Client: What chemical problem does this site on the DUF5666 domain-containing protein from Xanthomonadaceae pose?

Consultant: A binder has to cover exposed tryptophan, leucine and methionine side chains while satisfying the charged and polar groups among them.

Client: Here is the target: MALAVAGCATTAGAPLAAGAQAAVEGTVVSVDTQPWTYDGHAVVEIDTRGHGRMAVHLPARWNLCKAPPVEVEALAVGMPVRAVGTVGAEGEMMVCESETHRLVPVD

And the starting nanobody: EVQLVESGGGLVQPGRSLTLSCAASGFTFSRYINGWYRQAPGKQRELVAAIRDGRTYYADSVKGRFTISRDNAKNSIYLQMNSLRPEDTALYYCAAKDVPFGRVYYWGQGTQVTVSS

Structure prediction before any mutation:
């Protein structure tokens, strides 16, 4: 599913394919920065519309990602967000390999 | 057998230079994000520098003093360390990380750098 806003015409949604780019919207459930202190990953879990709970991986800038840096400190539990990234294993997404990848608050 | 072998460490006076080398065998270094990490006694291991597809990253504490480079023909990376300071004293590790999810997959054994007056 390319660049579709979550919750549009395909609300229940086809499963996200590993390796594909996807866009989802959801609500932040947790923000884990423990990986950041050593390996450079932060992980933000979101409850999505149509794709269940997803772990959004946010590599640190030293992972040399093409994506703009995500302001992790500005994210809070309960915040509505939109994520664009590469789908990994089931329930995983990575914001890194494209300049269009992001994890941002929505109003 | 996959190995990363660091060399070039030693004892040097503040203000001097060292070049660290890391040679990889058993895999192709350029297919990964390559980096140098260091760990001082009593501190967490920290990333010092990384290189990927011509892009580089440096920790703030070493910017302007350290330079990472890669020689794909020799399957090696290097860390040029100039203007060394006592706080640069640490065990320096070479690493290769998987590009898709950025996890460290291979570590070297480390080479000691000691900077003291």
């Amino acid at each position: 599913m390319a660049l579709a806003v979550a919750g549009c015409a395909t609300t229940a949604g086809a499963p996200l394919a590993a390796g594909a780019q996807a866009a989802v919207e959801g609500t932040v459930v947790s923000v884990d920065t423990q990986p950041w202190t050593y390996d450079g990953h932060a992980v933000v879990e979101i409850d999505t519309r149509g794709h269940g709970r997803m772990a959004v991986h946010l590599p640190a800038r030293w992972n040399l990602c093409k994506a703009p840096p995500v302001e992790v400190e500005a994210l809070a539990v309960g915040m509505p967000v939109r994520a664009v990234g590469t789908v990994g294993a089931e329930g995983e997404m990575m914001v890194c390999e494209s300049e269009t990848h992001r994890l941002v608050p929505v109003d | 057998e996959v190995q990363l072998v660091e060399s070039g460490g030693g004892l040097v006076q503040p203000g001097r230079s060292l070049t660290l080398s890391c040679a990889a065998s058993g895999f192709t270094f350029s297919r990964y994000i390559n980096g140098w990490y260091r760990q001082a006694p009593g501190k967490q291991r920290e990333l010092v520098a990384a290189i990927r597809d011509g892009r580089t990253y440096y920790a703030d504490s070493v910017k302007g003093r350290f330079t990472i480079s890669r020689d794909n023909a020799k399957n090696s990376i290097y860390l040029q360390m100039n203007s060394l300071r006592p706080e640069d004293t640490a065990l320096y590790y070479c690493a290769a990380k998987d590009v898709p999810f950025g996890r460290v997959y291979y570590w070297g054994q480390g080479t000691q750098v000691t900077v003291s007056s």

How do they meet?

Consultant: Every structure and shift in binding described here is computed, not measured. Numbering is sequential along each chain, not by an antibody scheme, and residues are the binder's unless I call them the target's. CDR2 lies against the target's Arg61 to Leu64, Phe101 in CDR3 rests on the target's His57, Gly88 and Met94, and the framework meets the target's Tyr38 and Trp62.

Client: What do the binder changes p.Tyr57Leu, p.Pro100Gly and p.Gly102Leu do?

Consultant: Tyr57 lies against target Arg61 and Trp62; Pro100 and Gly102 graze target Met94. Predicted binding is stronger, and this mutant becomes the parent sequence. Leu57 keeps both contacts, Leu102 finds no partner, and Tyr105 gains a hydrogen bond to target Asp39. Glycine may let CDR3 settle differently, though no single change can be credited.

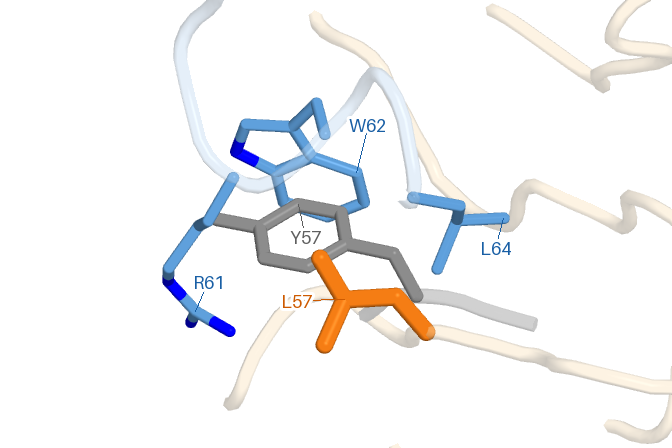
The change p.Tyr57Leu beside target Arg61, Trp62 and Leu64, with the old side chain gray, the new orange and the target blue. Only one of the repeated predictions is pictured each time, with dashes for its possible hydrogen bonds; the description keeps to bonds found in a majority of the models.

Client: And p.Ile33Gly, p.Leu57Val, p.Val99Leu and p.Tyr105Asn?

Consultant: Ile33 touches target Asn63, Leu57 covers target Arg61 and Trp62, Val99 brushes target Met94, and Tyr105 bonds to target Asp39. The predicted effect is negative. No reliable placement emerges, perhaps because three contacting side chains shrink together.

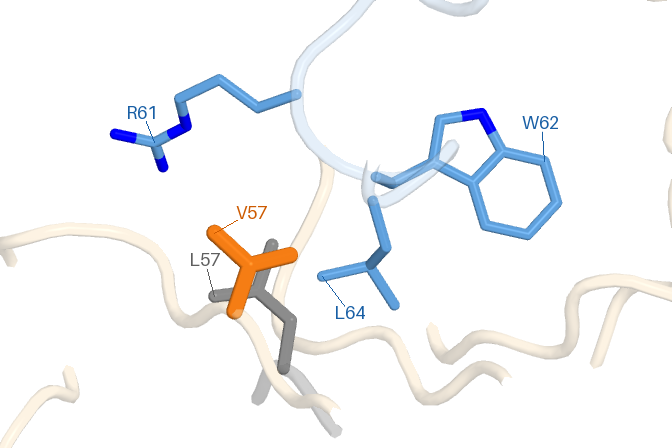
Binder p.Leu57Val near target Arg61, Trp62 and Leu64.

Client: What about p.Ile33Val with p.Gly100Ala?

Consultant: Ile33 sits against target Asn63, while Gly100 skims target His41 and Met94. The mutant is inferior by the score. Val33 meets target Trp62 instead, Leu102 reaches target Met94, and Arg103 pairs with target Glu92. These gains apparently fail to offset Tyr105 leaving target Asp39 and Phe101 leaving target Met93.

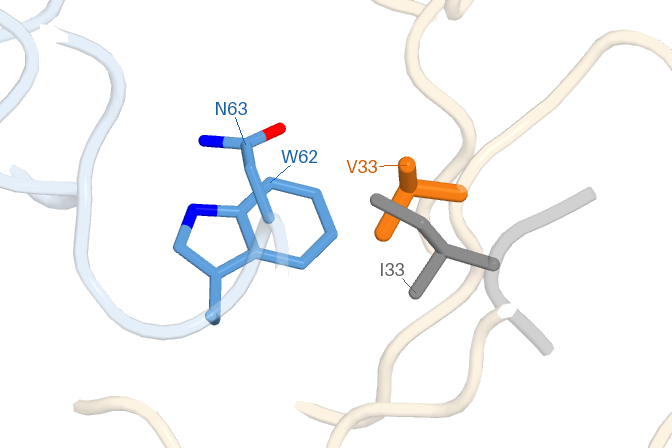
Binder p.Ile33Val beside target Trp62 and Asn63.

Client: How do p.Gly54Asp, p.Leu57Tyr, p.Arg103Gly and p.Tyr105Arg fare?

Consultant: Gly54 has no stable partner, Leu57 meets the target's short helix at Arg61 and Trp62, Arg103 touches target His41, and Tyr105 bonds to target Asp39. Predicted affinity decreases, with no dependable arrangement. Arginine may be a poor substitute for the tyrosine ring despite the nearby acid, but the other changes cloud that reading.

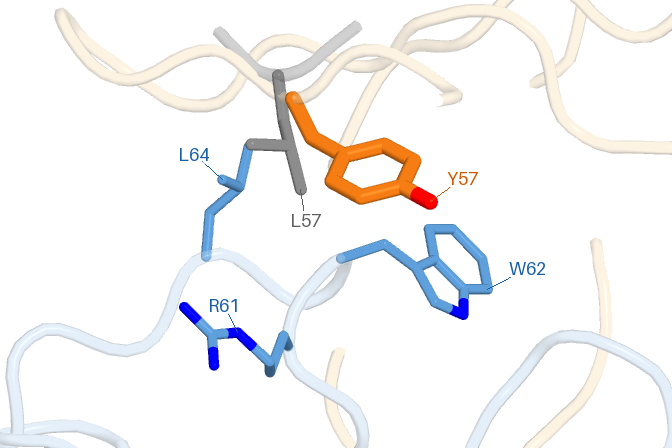
Binder p.Leu57Tyr with target Arg61, Trp62 and Leu64.

Client: Take p.Arg55Lys, p.Val99Leu, p.Gly100Ala and p.Tyr105Phe.

Consultant: Arg55 lightly touches target Leu64 to Lys66, Val99 and Gly100 graze target Met94, and Tyr105 bonds to target Asp39. This mutant is much less likely to bind, by the model, and its position is uncertain. Phenylalanine lacks the hydroxyl that can donate a hydrogen bond to aspartate, which is one plausible cost.

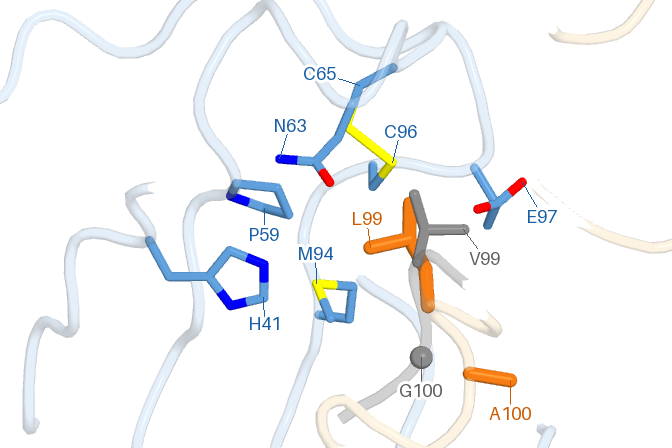
Binder p.Val99Leu and p.Gly100Ala amid target His41, Asn63, Met94 and Glu97.

Client: And p.Ala50Phe with p.Arg52His?

Consultant: Ala50 just reaches target Trp62 and Leu64. Arg52 hydrogen-bonds to the target's Asn63 backbone, lies along its Leu64 and forms a salt bridge with its Glu97. Predicted binding is far weaker. There is no trustworthy complex, but histidine, shorter and mostly neutral, probably cannot do all of arginine's jobs.

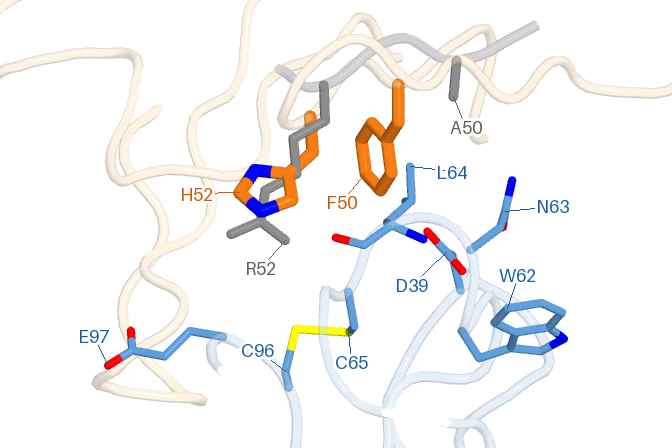
Binder p.Arg52His and p.Ala50Phe near target Trp62, Asn63, Leu64 and Glu97.

Client: What of p.Leu57Phe and p.Gly100Ala?

Consultant: Leu57 rests on target Arg61 and Trp62, and Gly100 brushes target His41 and Met94. The predicted effect is negative, and the contacts are unresolved. Each mutant carrying Ala100 has fallen behind, so the loop may need flexibility there, although that change never appears alone.

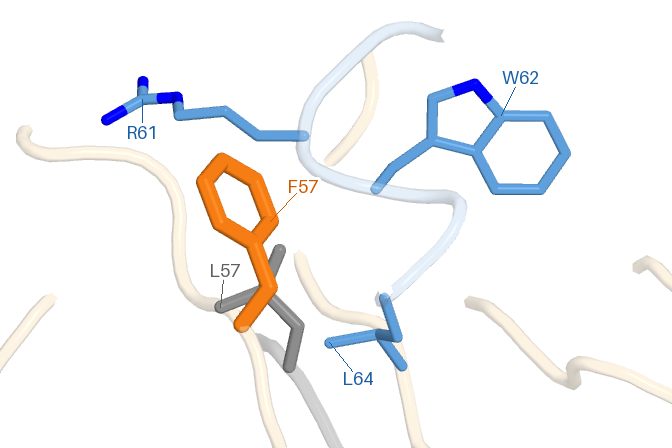
Binder p.Leu57Phe beside target Arg61, Trp62 and Leu64.

Client: Consider p.Arg52Ile, p.Leu57Thr and p.Lys97Tyr.

Consultant: Arg52 and Lys97 both hydrogen-bond to target Asn63, and Leu57 covers the same helix. Predicted affinity decreases sharply. No convincing fit appears; removing two positive residues that bond to the helix is a likely cause.

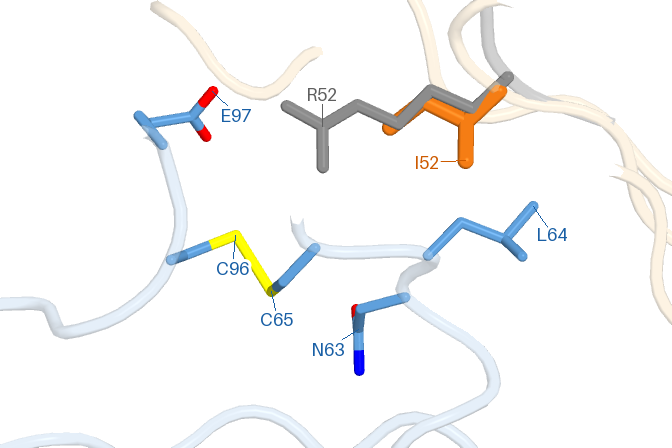
Binder p.Arg52Ile, overlaid on the parent's pose, near target Asn63, Leu64 and Glu97.

Client: What happens with p.Ala50Phe and p.Arg103Ser?

Consultant: Ala50 grazes target Trp62 and Leu64, and Arg103 leans on target His41. The mutant is superior by the score and becomes the parent sequence. Phe50 presses against target Trp62, Ser103 only skims target Asp39 and His41, and Leu47 gains contact with target Tyr38. Fuller packing or losing a bulky charge could help. Since Phe50 is tolerated here, His52 looks responsible for the earlier pair's loss.

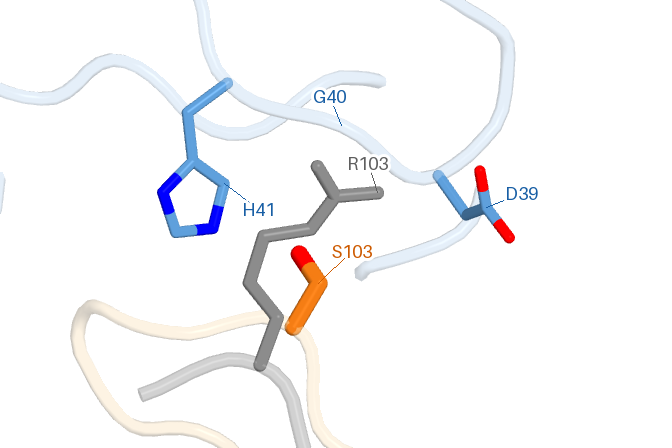
Binder p.Arg103Ser beside target Asp39, Gly40 and His41.

Client: Then p.Phe50Ala with p.Asp98Thr?

Consultant: Phe50 contacts target Trp62, while Asp98 has no lasting contact. Predicted binding is essentially unchanged. Ala50 still reaches the tryptophan and Thr98 remains unengaged, suggesting that the ring at 50 is dispensable. The parent sequence stays.

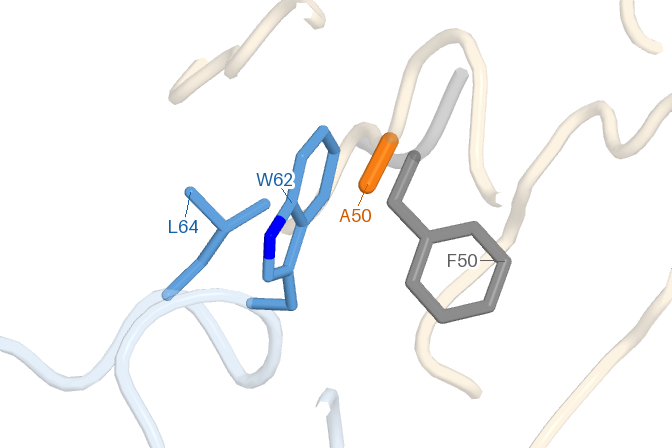
Binder p.Phe50Ala near target Trp62 and Leu64.

Client: How about p.Ile51Leu, p.Arg52Ile, p.Arg55Asp and p.Phe101Ser?

Consultant: Ile51 brushes target Leu64, and the arginines bond to the target backbone at Asn63 and Leu64. Phe101 nestles among target His57, Gly88, Glu92, Met93 and Met94. The predicted effect is strongly negative, with no credible docking. Both loops probably lose their grip, since serine cannot fill a ring's space and neither arginine replacement can donate a side-chain hydrogen bond.

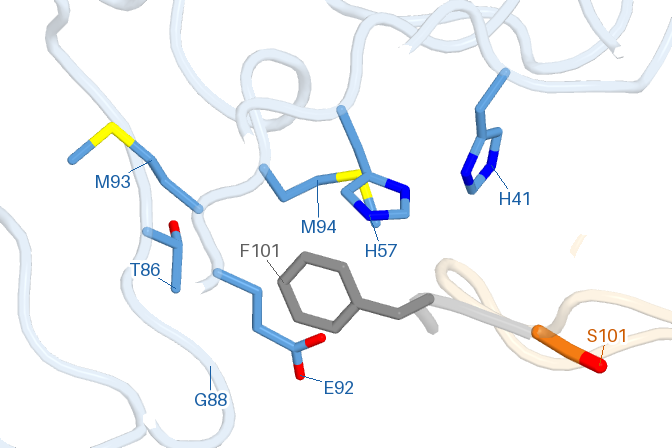
Binder p.Phe101Ser, overlaid on the parent's pose, among target His57, Gly88, Glu92, Met93 and Met94.

Client: And p.Ile51Tyr, p.Arg55Ile, p.Leu57Tyr and p.Phe101His?

Consultant: Ile51 and Arg55 meet target Leu64, Leu57 covers the target helix, and Phe101 occupies the patch around target Met94. The mutant is far inferior by the score. Its geometry is unsettled, but a polar histidine may suit that patch poorly, on top of the disturbance to CDR2.

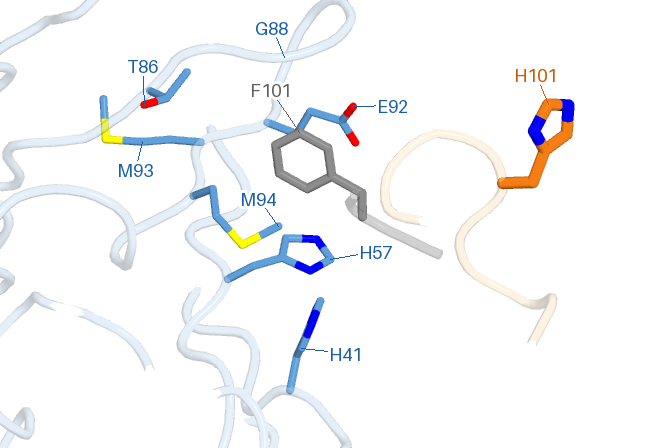
Binder p.Phe101His, overlaid on the parent's pose, among target His57, Gly88 and Met94.

Client: What do p.Arg55Lys and p.Leu57Phe give?

Consultant: Arg55 bonds to the target's Leu64 backbone, close to its like-charged Lys66; Leu57 touches target Arg61 and Trp62. Predicted binding is much weaker, and no placement is secure. Charge and hydrophobicity are preserved, so side-chain shape or hydrogen-bond geometry seems to matter at one or both positions.

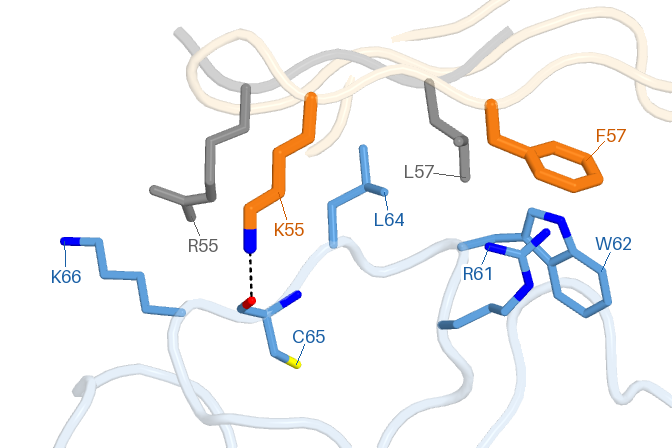
Binder p.Leu57Phe and p.Arg55Lys along target Arg61, Trp62, Leu64 and Lys66.

Client: And p.Arg31Asp with p.Phe50Ala?

Consultant: Arg31 has no regular partner, and Phe50 lies on target Trp62. The predicted effect is about neutral, so the parent sequence is kept. Asp31 makes no firm contact, and Ala50 grazes target Trp62 and Leu64. The charge reversal is presumably tolerated because it lies outside the interface.

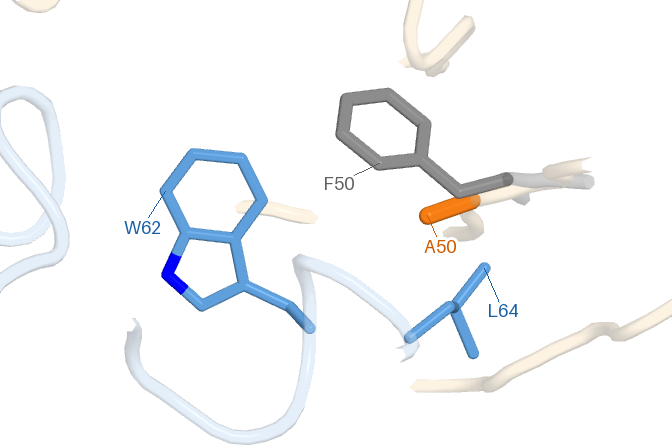
Binder p.Phe50Ala with target Trp62 and Leu64.

Client: What about p.Arg52Gln, p.Lys97Asn and p.Ser103Tyr?

Consultant: Arg52 pairs with target Glu97, Lys97 touches target Asp39, and both bond to target Asn63; Ser103 skims target Asp39 and His41. By the model, this mutant is far less likely to bind. No clear complex forms. Amides can hydrogen-bond, but may lack the reach and charge needed here.

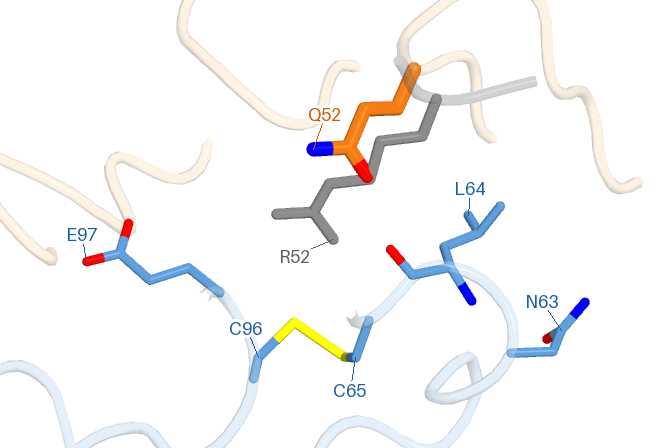
Binder p.Arg52Gln near target Asn63, Leu64 and Glu97.

Client: Take p.Arg52Tyr with p.Phe101Asn.

Consultant: Arg52 engages target Asn63, Leu64 and Glu97, and Phe101 covers the patch around target Met94. Predicted affinity decreases greatly, leaving no reliable contacts to read. Giving up a salt bridge and a broad nonpolar contact could explain it, though their shares cannot be separated.

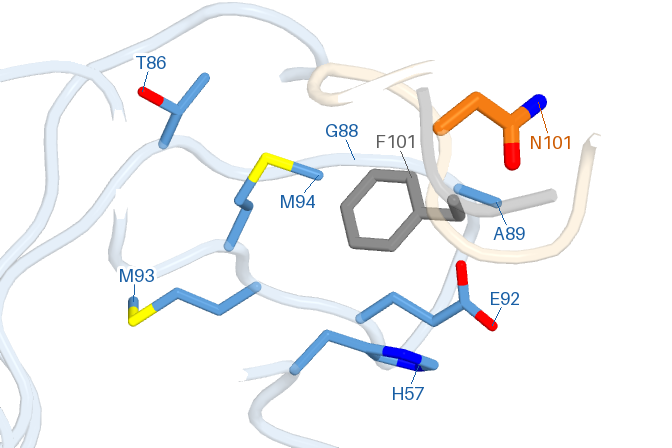
Binder p.Phe101Asn among target His57, Gly88, Glu92 and Met94.

Client: How do p.Phe50Ala, p.Leu102Arg, p.Ser103Ile and p.Val104Lys fare?

Consultant: Phe50 touches target Trp62 and Ser103 brushes target Asp39 and His41, while Leu102 and Val104 lack stable partners. Predicted affinity increases, making this the parent sequence. Arg102 forms a salt bridge with target Glu92, and Ile103 fits against target Gly40 and His41. Ala50 retains the tryptophan contact, and Lys104 stays free. Leu47 gains a backbone hydrogen bond to target Tyr38, while Lys97 leaves target Asp39. The new charge pair and packing are plausible contributors, but neither is isolated.

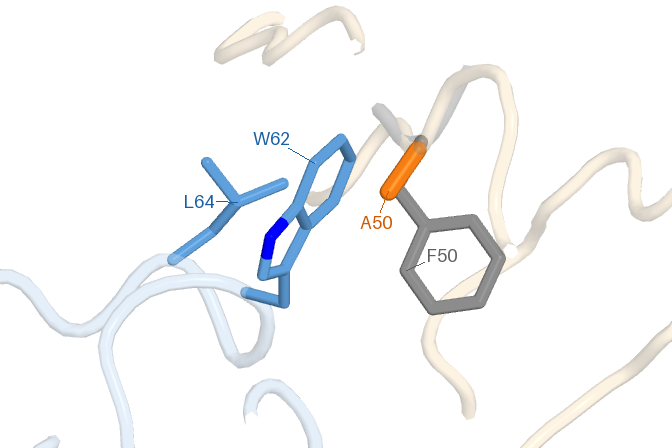
Binder p.Phe50Ala beside target Trp62 and Leu64.

Client: And p.Gly54Asp with p.Val99Thr?

Consultant: Gly54 makes no consistent contact, and Val99 grazes target Met94. The mutant is roughly level by the score and is not carried forward. Asp54 and Thr99 behave like their predecessors, suggesting peripheral positions. Arg55 and Leu57 gain packing against target Leu64, without evident benefit.

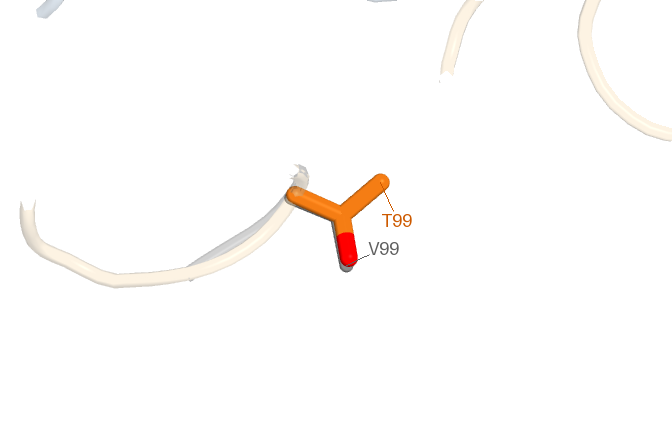
Binder p.Val99Thr, with no target residue near enough to draw.

Client: What of p.Arg55Trp, p.Phe101Leu and p.Ile103Tyr?

Consultant: Arg55 bonds to the target's Leu64 backbone, Phe101 covers the patch around target Met94, and Ile103 meets target Gly40 and His41. Predicted binding is far weaker, with no well-defined arrangement. Leucine may not replace a flat ring, and the new aromatics may crowd their neighbors.

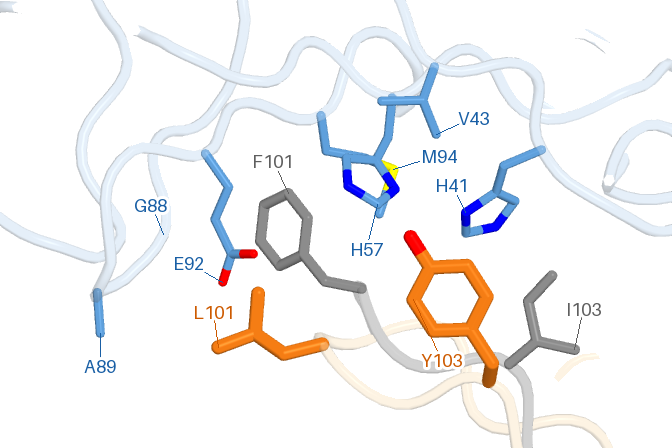
Binder p.Phe101Leu and p.Ile103Tyr, overlaid on the parent's pose, near target His41, His57, Glu92 and Met94.

Client: Which sequence comes out best overall?

Consultant: This one: EVQLVESGGGLVQPGRSLTLSCAASGFTFSRYINGWYRQAPGKQRELVAAIRDGRTLYADSVKGRFTISRDNAKNSIYLQMNSLRPEDTALYYCAAKDVGFRIKYYWGQGTQVTVSS

It carries p.Tyr57Leu, p.Pro100Gly, p.Gly102Arg, p.Arg103Ile and p.Val104Lys relative to the start. It is far superior by the score, and its modelled interface is moderately confident.

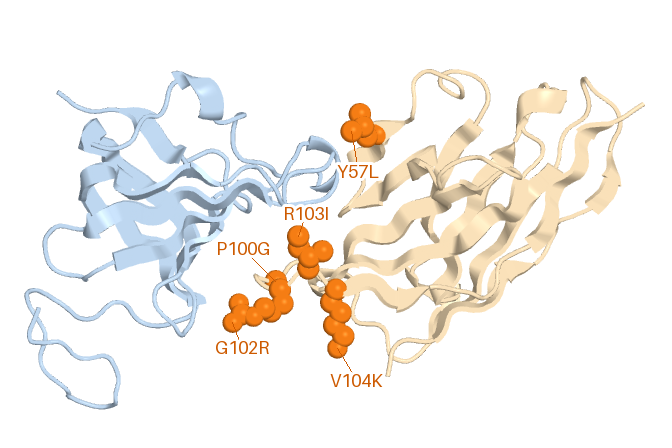
The whole final complex, with the target pale blue, the binder pale orange and side chains that differ from the start as orange spheres.

Client: So what does this target want from a binder?

Consultant: Around the target's helix, the predictions favor long hydrogen-bond donors: Arg52 and Lys97 for target Asn63, and Arg55 for the target's Leu64 backbone. Arg52's salt bridge is absent from the final model, so its value may go beyond charge. Ile33, Leu47 and Leu57 supply nonpolar packing, and position 50 accepts alanine or phenylalanine.

In CDR3, they favor flexible Gly100, aromatic Phe101 against target His57 and Met94, positive Arg102 beside target Glu92, and aliphatic Ile103 against target His41. Tyr105 joins framework Tyr37 in hydrogen-bonding to target Asp39.

They argue against replacing Arg52, Arg55, Lys97, Phe101 or Tyr105, and against aromatic rings at 57 or 103. Those warnings come from combined changes, so each is an inference. Positions 31, 54, 98 and 99 appear more forgiving.